The target is a bacterial toxin of the HigB family, from a type II toxin-antitoxin system.

Target sequence: MRIIAKRTIREFWESHPDAESALREWYVEVAREDWSTPAELIRRYPGSSIVGSDRAVFRIRGNNYRLVVRIFYPARTVYIRFVGTHAQYNRINAEEV

Starting minibinder sequence: NEEEKEEFRKILEENYDDPEKAFEEFGKMLYENGDEKKLKIFLDKIEKKGEYDSKEEAIEAMADILALQ

In silico complex, binder last:
């Protein structure tokens, strides 16, 4: 998958150093994926959630962090919309970020 | 072309307050129009840049893609 953008998660882990290893691993793994459907995403990441028609929520470093993306499957493109602590995630609407 | 310019204006109008959402809709428009070359150039550009400093910069980036041959 193409990921837009690595800078977004890098800026986050620079202020949350304990997220760095998990976010780096997520980036490298997803960059190698070739998802054409939400079912393929869930098969790879069973702990993830599909939100609406084109969004997904990943768990980063267990339950510590949440990563919300919007995916355009035809172009194999993942847009990062939110990254934050579990508490910050509880204050946003994953369908709208 | 005139159809792409009109589609672009609609994307900007509908997503004026969210330039990142405008990028997502612009990418979809290029895909739906079968413009794979412009789509690749666009996606490579926004991936490398990562973050845009203003709405005007984001609009200019999309307009530059429409101007390609």
């Amino acid at each position: 998958m193409r990921i837009i953008a690595k800078r977004t998660i890098r800026e986050f882990w620079e202020s949350h150093p304990d997220a760095e290893s998990a976010l780096r691993e997520w980036y490298v793994e997803v960059a190698r994926e070739d998802w054409s459907t939400p079912a393929e995403l869930i098969r790879r990441y069973p702990g993830s959630s599909i939100v609406g028609s084109d969004r997904a929520v990943f768990r980063i470093r267990g339950n510590n962090y949440r990563l919300v993306v919007r995916i355009f499957y035809p172009a194999r493109t993942v847009y990062i919309r939110f990254v934050g602590t579990h508490a910050q995630y509880n204050r946003i609407n994953a369908e709208e970020v | 072309n005139e159809e792409e310019k009109e589609e672009f204006r609609k994307i900007l109008e509908e997503n004026y307050d969210d330039p990142e959402k405008a990028f997502e809709e612009f990418g979809k428009m290029l895909y739906e129009n079968g413009d794979e070359k412009k789509l690749k150039i666009f996606l490579d550009k926004i991936e490398k840049k990562g973050e845009y400093d203003s709405k005007e910069e984001a609009i200019e980036a999309m307009a530059d893609i429409l101007a390609l041959q």

All structures and binding effects described here were predicted by computation, and none was measured.

The first variant made the mutation E47A in helix 3 of the binder. E47 lay against the target's R2 and I4 and formed a salt bridge with R2. E47A was predicted to be a large loss for binding, so the starting design remained the reference, the best design so far and the basis for the next variant. Alanine only grazed the target's I3 and I4, probably because it had neither the reach nor the charge to engage this strand.

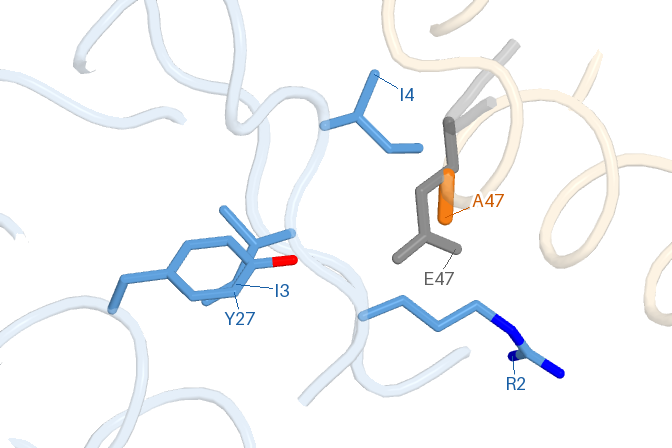
E47A near target R2, I3, I4 and Y27, with the old side chain in gray, the new one in orange and target residues in blue. Only one of the repeated predictions is pictured each time, with dashes for its possible hydrogen bonds; the discussion ignores those that don't recur across predictions.

F23P changed a helix 2 residue that made only marginal contact with the target's Y79. Set against the reference, the variant was a far weaker binder in the prediction. Proline kept that faint contact, but the binder's D18 lost its salt bridge to target R81, and its E51 no longer lay against target R7. Its E20 gained a backbone hydrogen bond to R81, while K21 and K49 came near the like charges of target R55 and R7. Such scattered changes suggested that proline had distorted the helix.

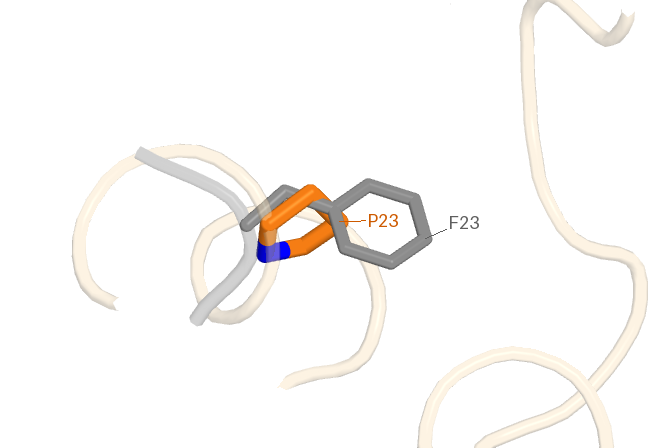
F23P, with no target residue close enough to be drawn.

D18A, K28R and Y31D came together. D18, in a loop, paired with the target's R81. In helix 2, K28 paired with target D54 and rested on F72 close to R70, while Y31 lay against target F72 and P74. The predicted effect was a severe impairment. The variant could not be placed reliably on the target. Losing an ion pair or an aromatic contact could have contributed, but no single mutation could be blamed.

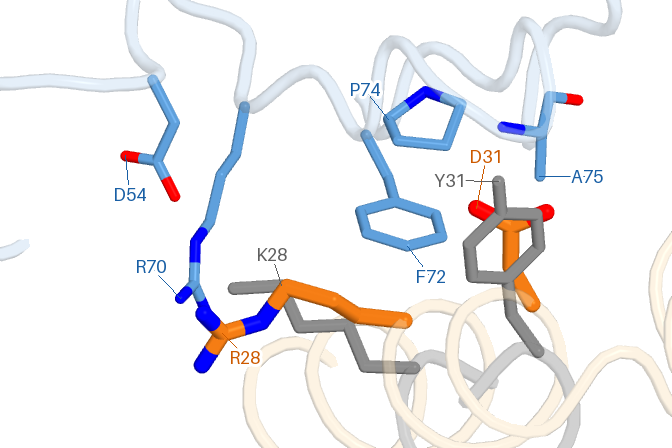
Y31D and K28R, laid onto the reference pose, near target D54, R70, F72, P74 and A75.

The next variant combined E24M, K40A and I46T. E24, in helix 2, formed salt bridges with the target's R70 and R81 and leaned on Y79. In helix 3, K40 brushed target R2 and I46 sat against target I4. The binder's modelled hold became much weaker, and no dependable binding mode emerged. Threonine may have been too small and polar beside I4, though its effect was not separated from the others.

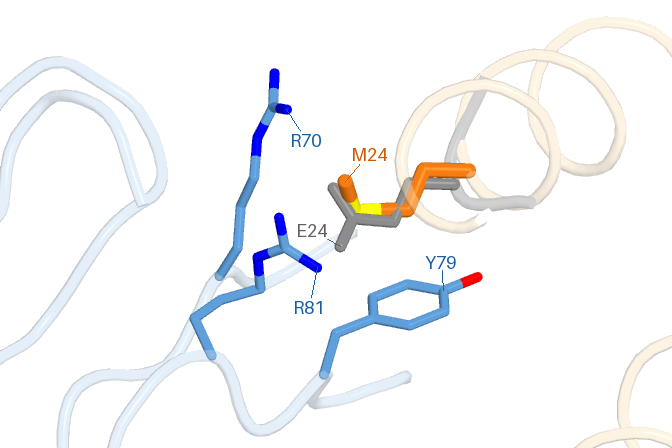
E24M near target R70, Y79 and R81.

E51A altered a loop residue that lay along the target's R7 and formed a salt bridge with it, close to the like charge of target E11. Next to the reference, the variant was predicted to bind about equally well, and it was not kept. Alanine still touched R7. Relief from repulsion by E11 may have offset the lost ion pair.

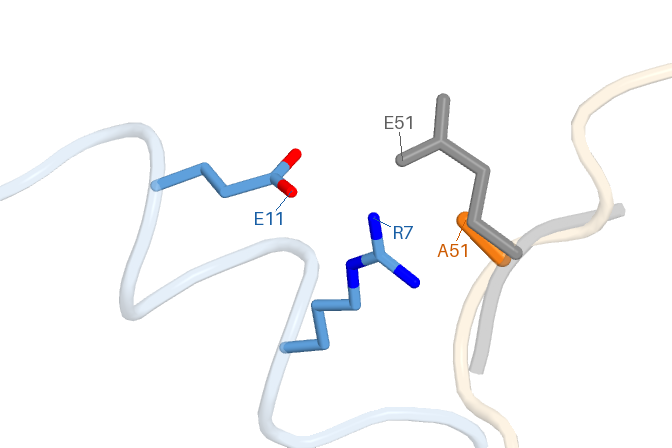
E51A near target R7 and E11.

K28L changed only the lysine that paired with the target's D54 and rested on F72 near R70. Once it was introduced, the design became a much weaker binder in the model, with no trustworthy pose. Leucine could in principle suit an aromatic neighbor and would end any repulsion from R70, so the result suggested that the charge pair with D54 mattered more.

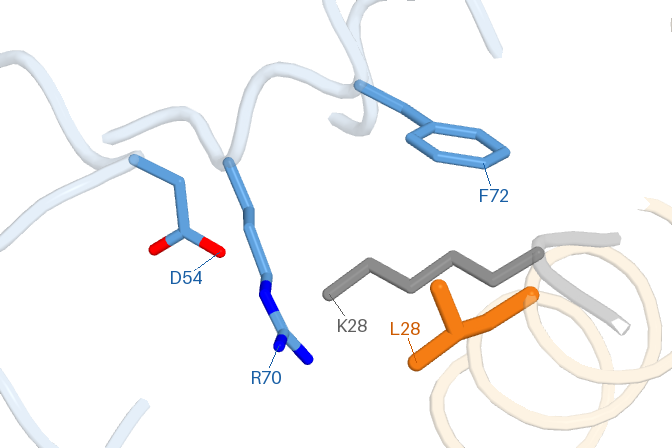
K28L near target D54, R70 and F72.

E20A, E25Q and D44P were applied together. In helix 2, E20 skimmed the target's R81 and E25 paired with target R70; in helix 3, D44 paired with target R2. The combination was a predicted loss for binding. A20 and Q25 only brushed their arginines, and P44 touched R2 without a salt bridge. The missing charge pairs and a proline within a helix were both plausible causes.

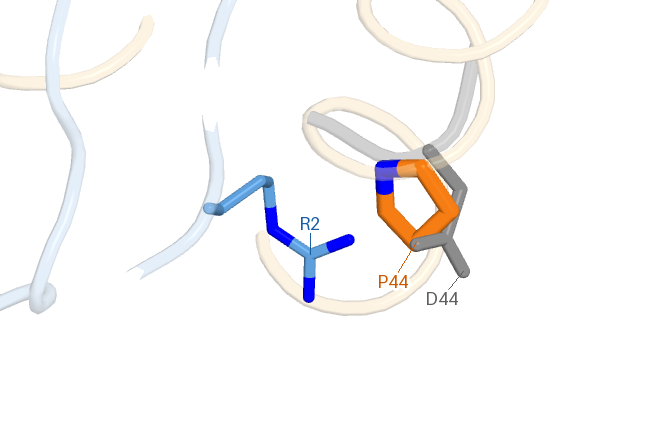
D44P beside target R2.

E47V returned to the glutamate that paired with the target's R2 and lay against I4. Compared with the reference, this variant was expected to be a far weaker binder. Its position on the target was uncertain. Valine offered more nonpolar surface than alanine, but that apparently could not replace a longer side chain carrying a negative charge.

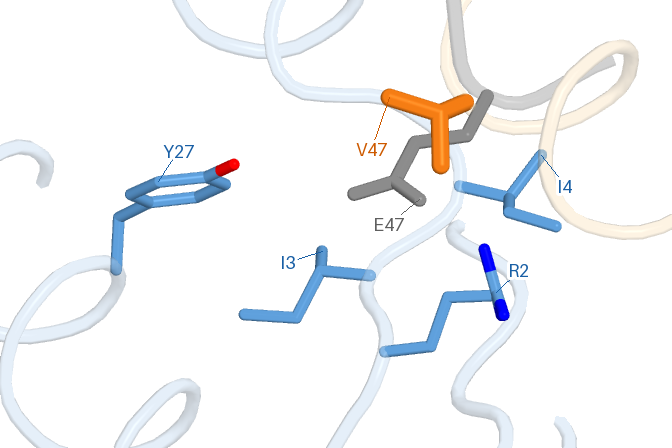
E47V, laid onto the reference pose, near target R2, I3, I4 and Y27.

E24R reversed the charge of the residue that bridged the target's R70 and R81 beside Y79. The calculation pointed to a major impairment and gave no reliable complex. A long cationic side chain between these target arginines would probably have been repelled.

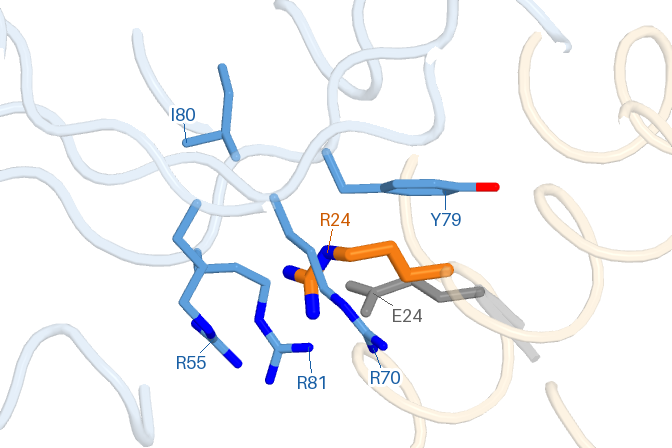
E24R, laid onto the reference pose, near target R55, R70, Y79, I80 and R81.

K21E, E25S and Y31A all fell in helix 2. K21 made light contact with the target's R70 and R81, E25 paired with R70, and Y31 lay against target F72 and P74. In this variant, the predicted hold on the target was much weaker, and the pose was unresolved. An added acid near arginines might have been favorable, but any benefit was apparently outweighed, perhaps by removal of the E25 charge or the Y31 ring.

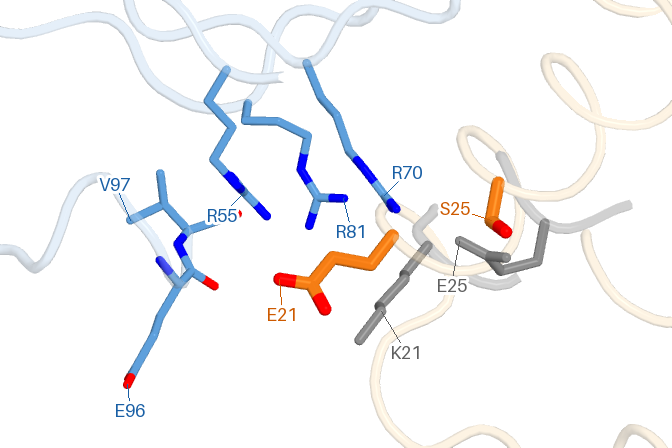
E25S and K21E, laid onto the reference pose, near target R55, R70, R81, E96 and V97.

D18K reversed the charge of the loop aspartate that paired with the target's R81. Next to the reference, the variant was computed to bind worse. Lysine found no lasting partner, although the binder's E24 settled against target R70. The likely cost was the lost salt bridge, possibly compounded by repulsion from R81.

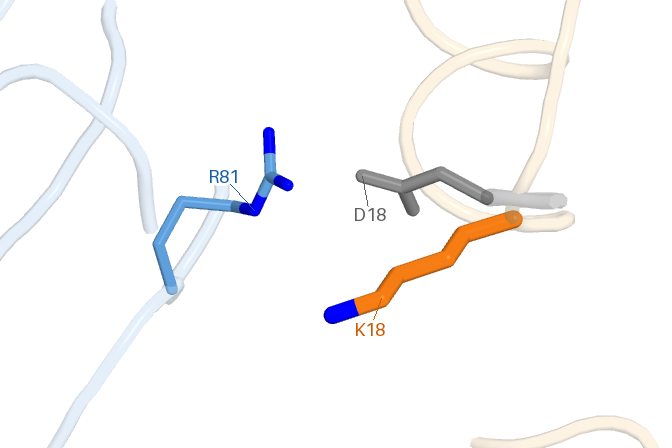
D18K beside target R81.

E47R put arginine in place of the glutamate contacting the target's R2 and I4. With this mutation, the design became a far weaker binder in the prediction and had no well-defined pose. Arginine had ample length but the same charge as R2. Together with the alanine and valine variants, this suggested that position 47 depended on its negative charge.

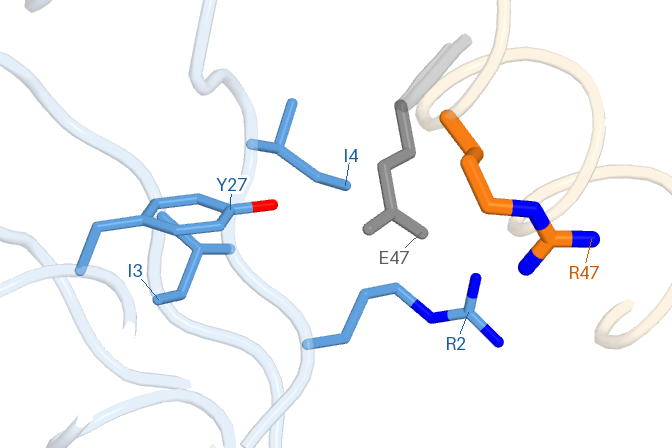
E47R, laid onto the reference pose, near target R2, I3, I4 and Y27.

E20Q, E25R and L43K followed. E20 grazed the target's R81, E25 paired with target R70, and L43 in helix 3 rested against target R2. The set was a large predicted loss for binding, leaving the binder's placement in doubt. It removed acids and added bases opposite an arginine-rich surface, so repulsion was a reasonable explanation for the group as a whole.

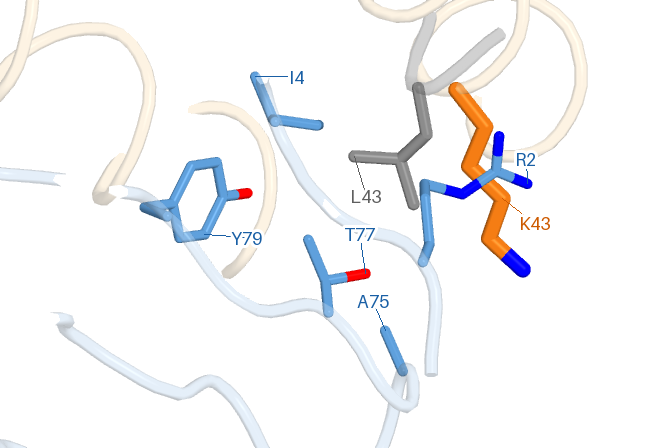
L43K, laid onto the reference pose, near target R2, I4, A75, T77 and Y79.

E24I placed a branched hydrophobic residue where glutamate had paired with the target's R70 and R81 and leaned on Y79. Set against the reference, the variant was predicted to be a far stronger binder, and it became the new reference. Isoleucine gave up the salt bridges and nestled against R70 and Y79. The tyrosine ring and the aliphatic stem of the arginine probably offered a nonpolar patch better suited to isoleucine than to a partly buried charge. The earlier E24M had come with other mutations, so it did not show whether methionine could do the same.

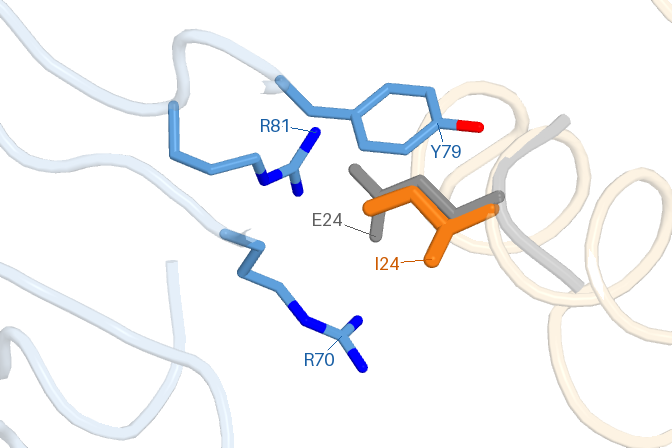
E24I near target R70, Y79 and R81.

E20L, I24E and L43H were then made together. In the new reference, E20 formed a salt bridge with the target's R81, I24 lay against target R70 and Y79, and L43 rested on target R2. The modelled effect was a severe impairment, with no credible pose. Undoing E24I probably accounted for some of it, while the shares of E20L and L43H remained unknown.

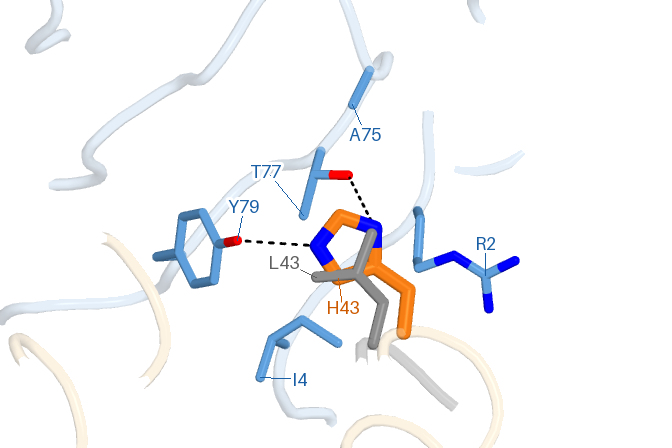
L43H near target R2, I4, A75, T77 and Y79.

I46L exchanged the helix 3 isoleucine against the target's I4 for its isomer. In this variant, the binder's computed hold was weaker. Leucine still met I4, but the neighboring binder residue E47 lost its own contact with I4. Side-chain shape therefore seemed to matter here even when size and hydrophobicity were conserved.

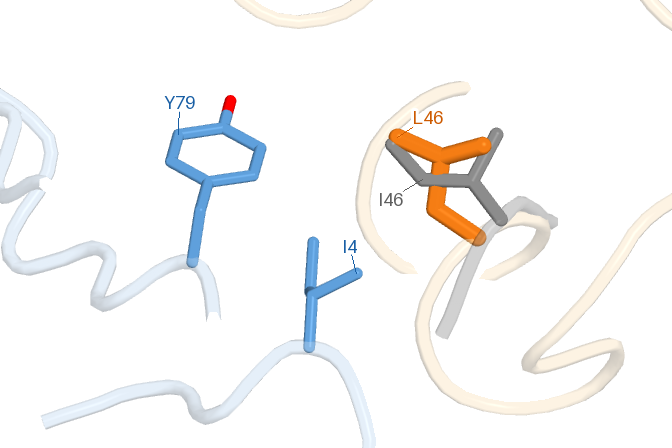
I46L near target I4 and Y79.

K49E changed a helix 3 residue whose backbone formed a hydrogen bond to the target's R7. Next to the reference, the variant was expected to bind worse. The hydrogen bond survived, but the binder's E51 lost both its close contact and its salt bridge with R7. The new acid may have displaced the adjoining loop. Since E51A had been tolerated, the lost salt bridge alone was an unlikely explanation.

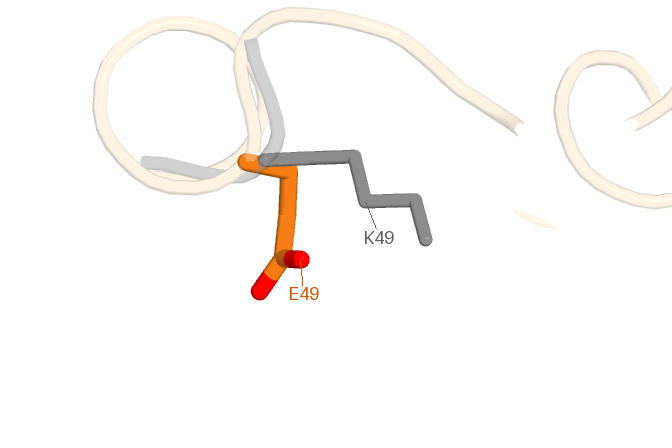
K49E, with no target residue close enough to be drawn.

E25L replaced the glutamate that paired with the target's R70, right beside the binder's I24. Once it was introduced, the design became a weaker binder in the model. Leucine made no persistent contact with the target. Unlike its neighbor, position 25 apparently had no nonpolar patch within reach and contributed through charge, consistent with the earlier combinations that removed this acid.

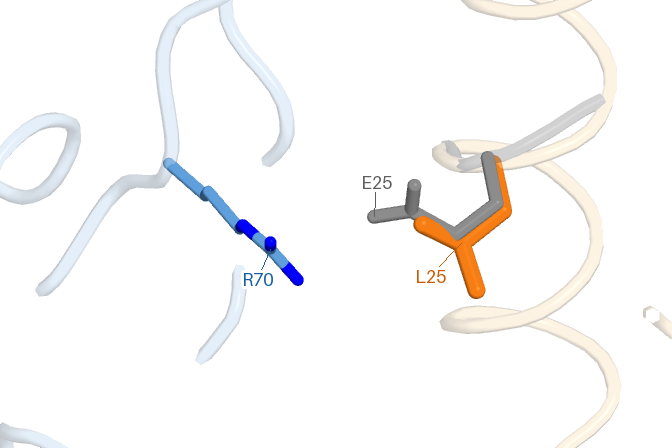
E25L beside target R70.

K5A, E20M and K21G were combined. K5, in helix 1, had no regular target contact, and E20 paired with the target's R81. K21 formed a hydrogen bond to the backbone of target E96 but sat near the like charge of target R55. The combination was a predicted gain for binding and became the reference. M20 lay against target Y79 and R81, G21 lightly touched R70 and R81, and A5 stayed clear of the target. Methionine may have extended the nonpolar patch around I24, and glycine may have relieved repulsion, but none of the mutations was tested alone.

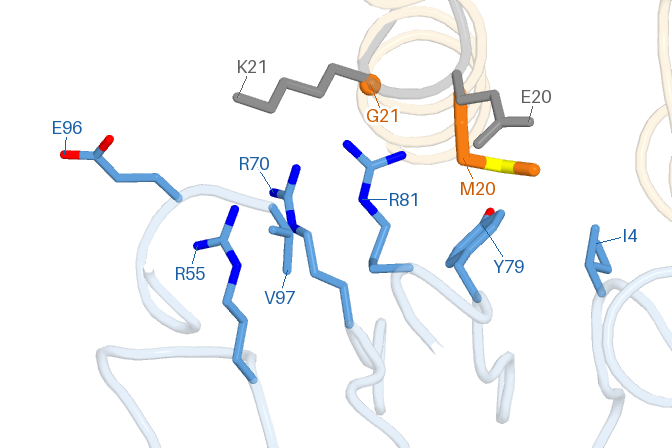
E20M and K21G near target I4, R55, R70, Y79, R81, E96 and V97.

This variant, carrying K5A, E20M, K21G and E24I, was the best overall. It was predicted to bind far better than the starting design, with a confidently modelled interface.

Final sequence: NEEEAEEFRKILEENYDDPMGAFIEFGKMLYENGDEKKLKIFLDKIEKKGEYDSKEEAIEAMADILALQ

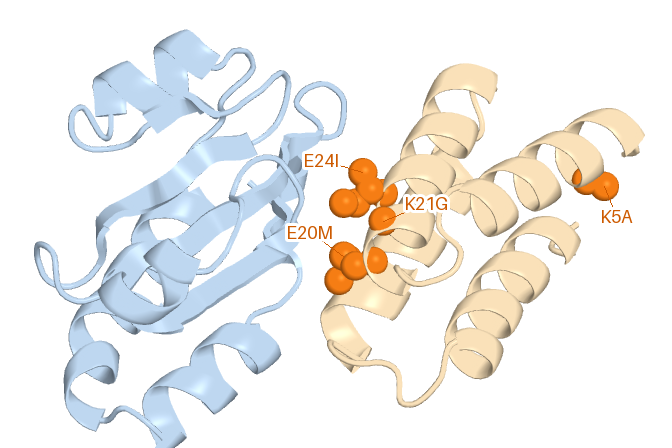
The final complex, with the target in pale blue, the binder in pale orange and the side chains that differ from the start as orange spheres.

For this target, the predictions favored a nonpolar patch on binder helix 2 flanked by complementary charges. The clearest gain came from isoleucine at position 24, against target R70 and Y79. Methionine at 20 adjoined it, though its support came only from a combined variant. Around this patch, the models preferred D18 facing target R81, E25 facing R70, and K28 facing D54 and F72. On helix 3, they favored glutamate at 47 for target R2 and I4, and isoleucine over leucine at 46. The binder's Y31, against target F72 and P74, and its L43 and D44, against R2, seemed worth retaining, but were only changed in combinations. Position 51 tolerated alanine.

The predictions disfavored positive charges opposite the target's arginines, proline within the contacting helices, and glutamate at 49. They also argued against indiscriminate replacement of salt bridges with hydrophobic residues, an exchange that helped at position 24 but cost predicted binding at 25, 28 and 47.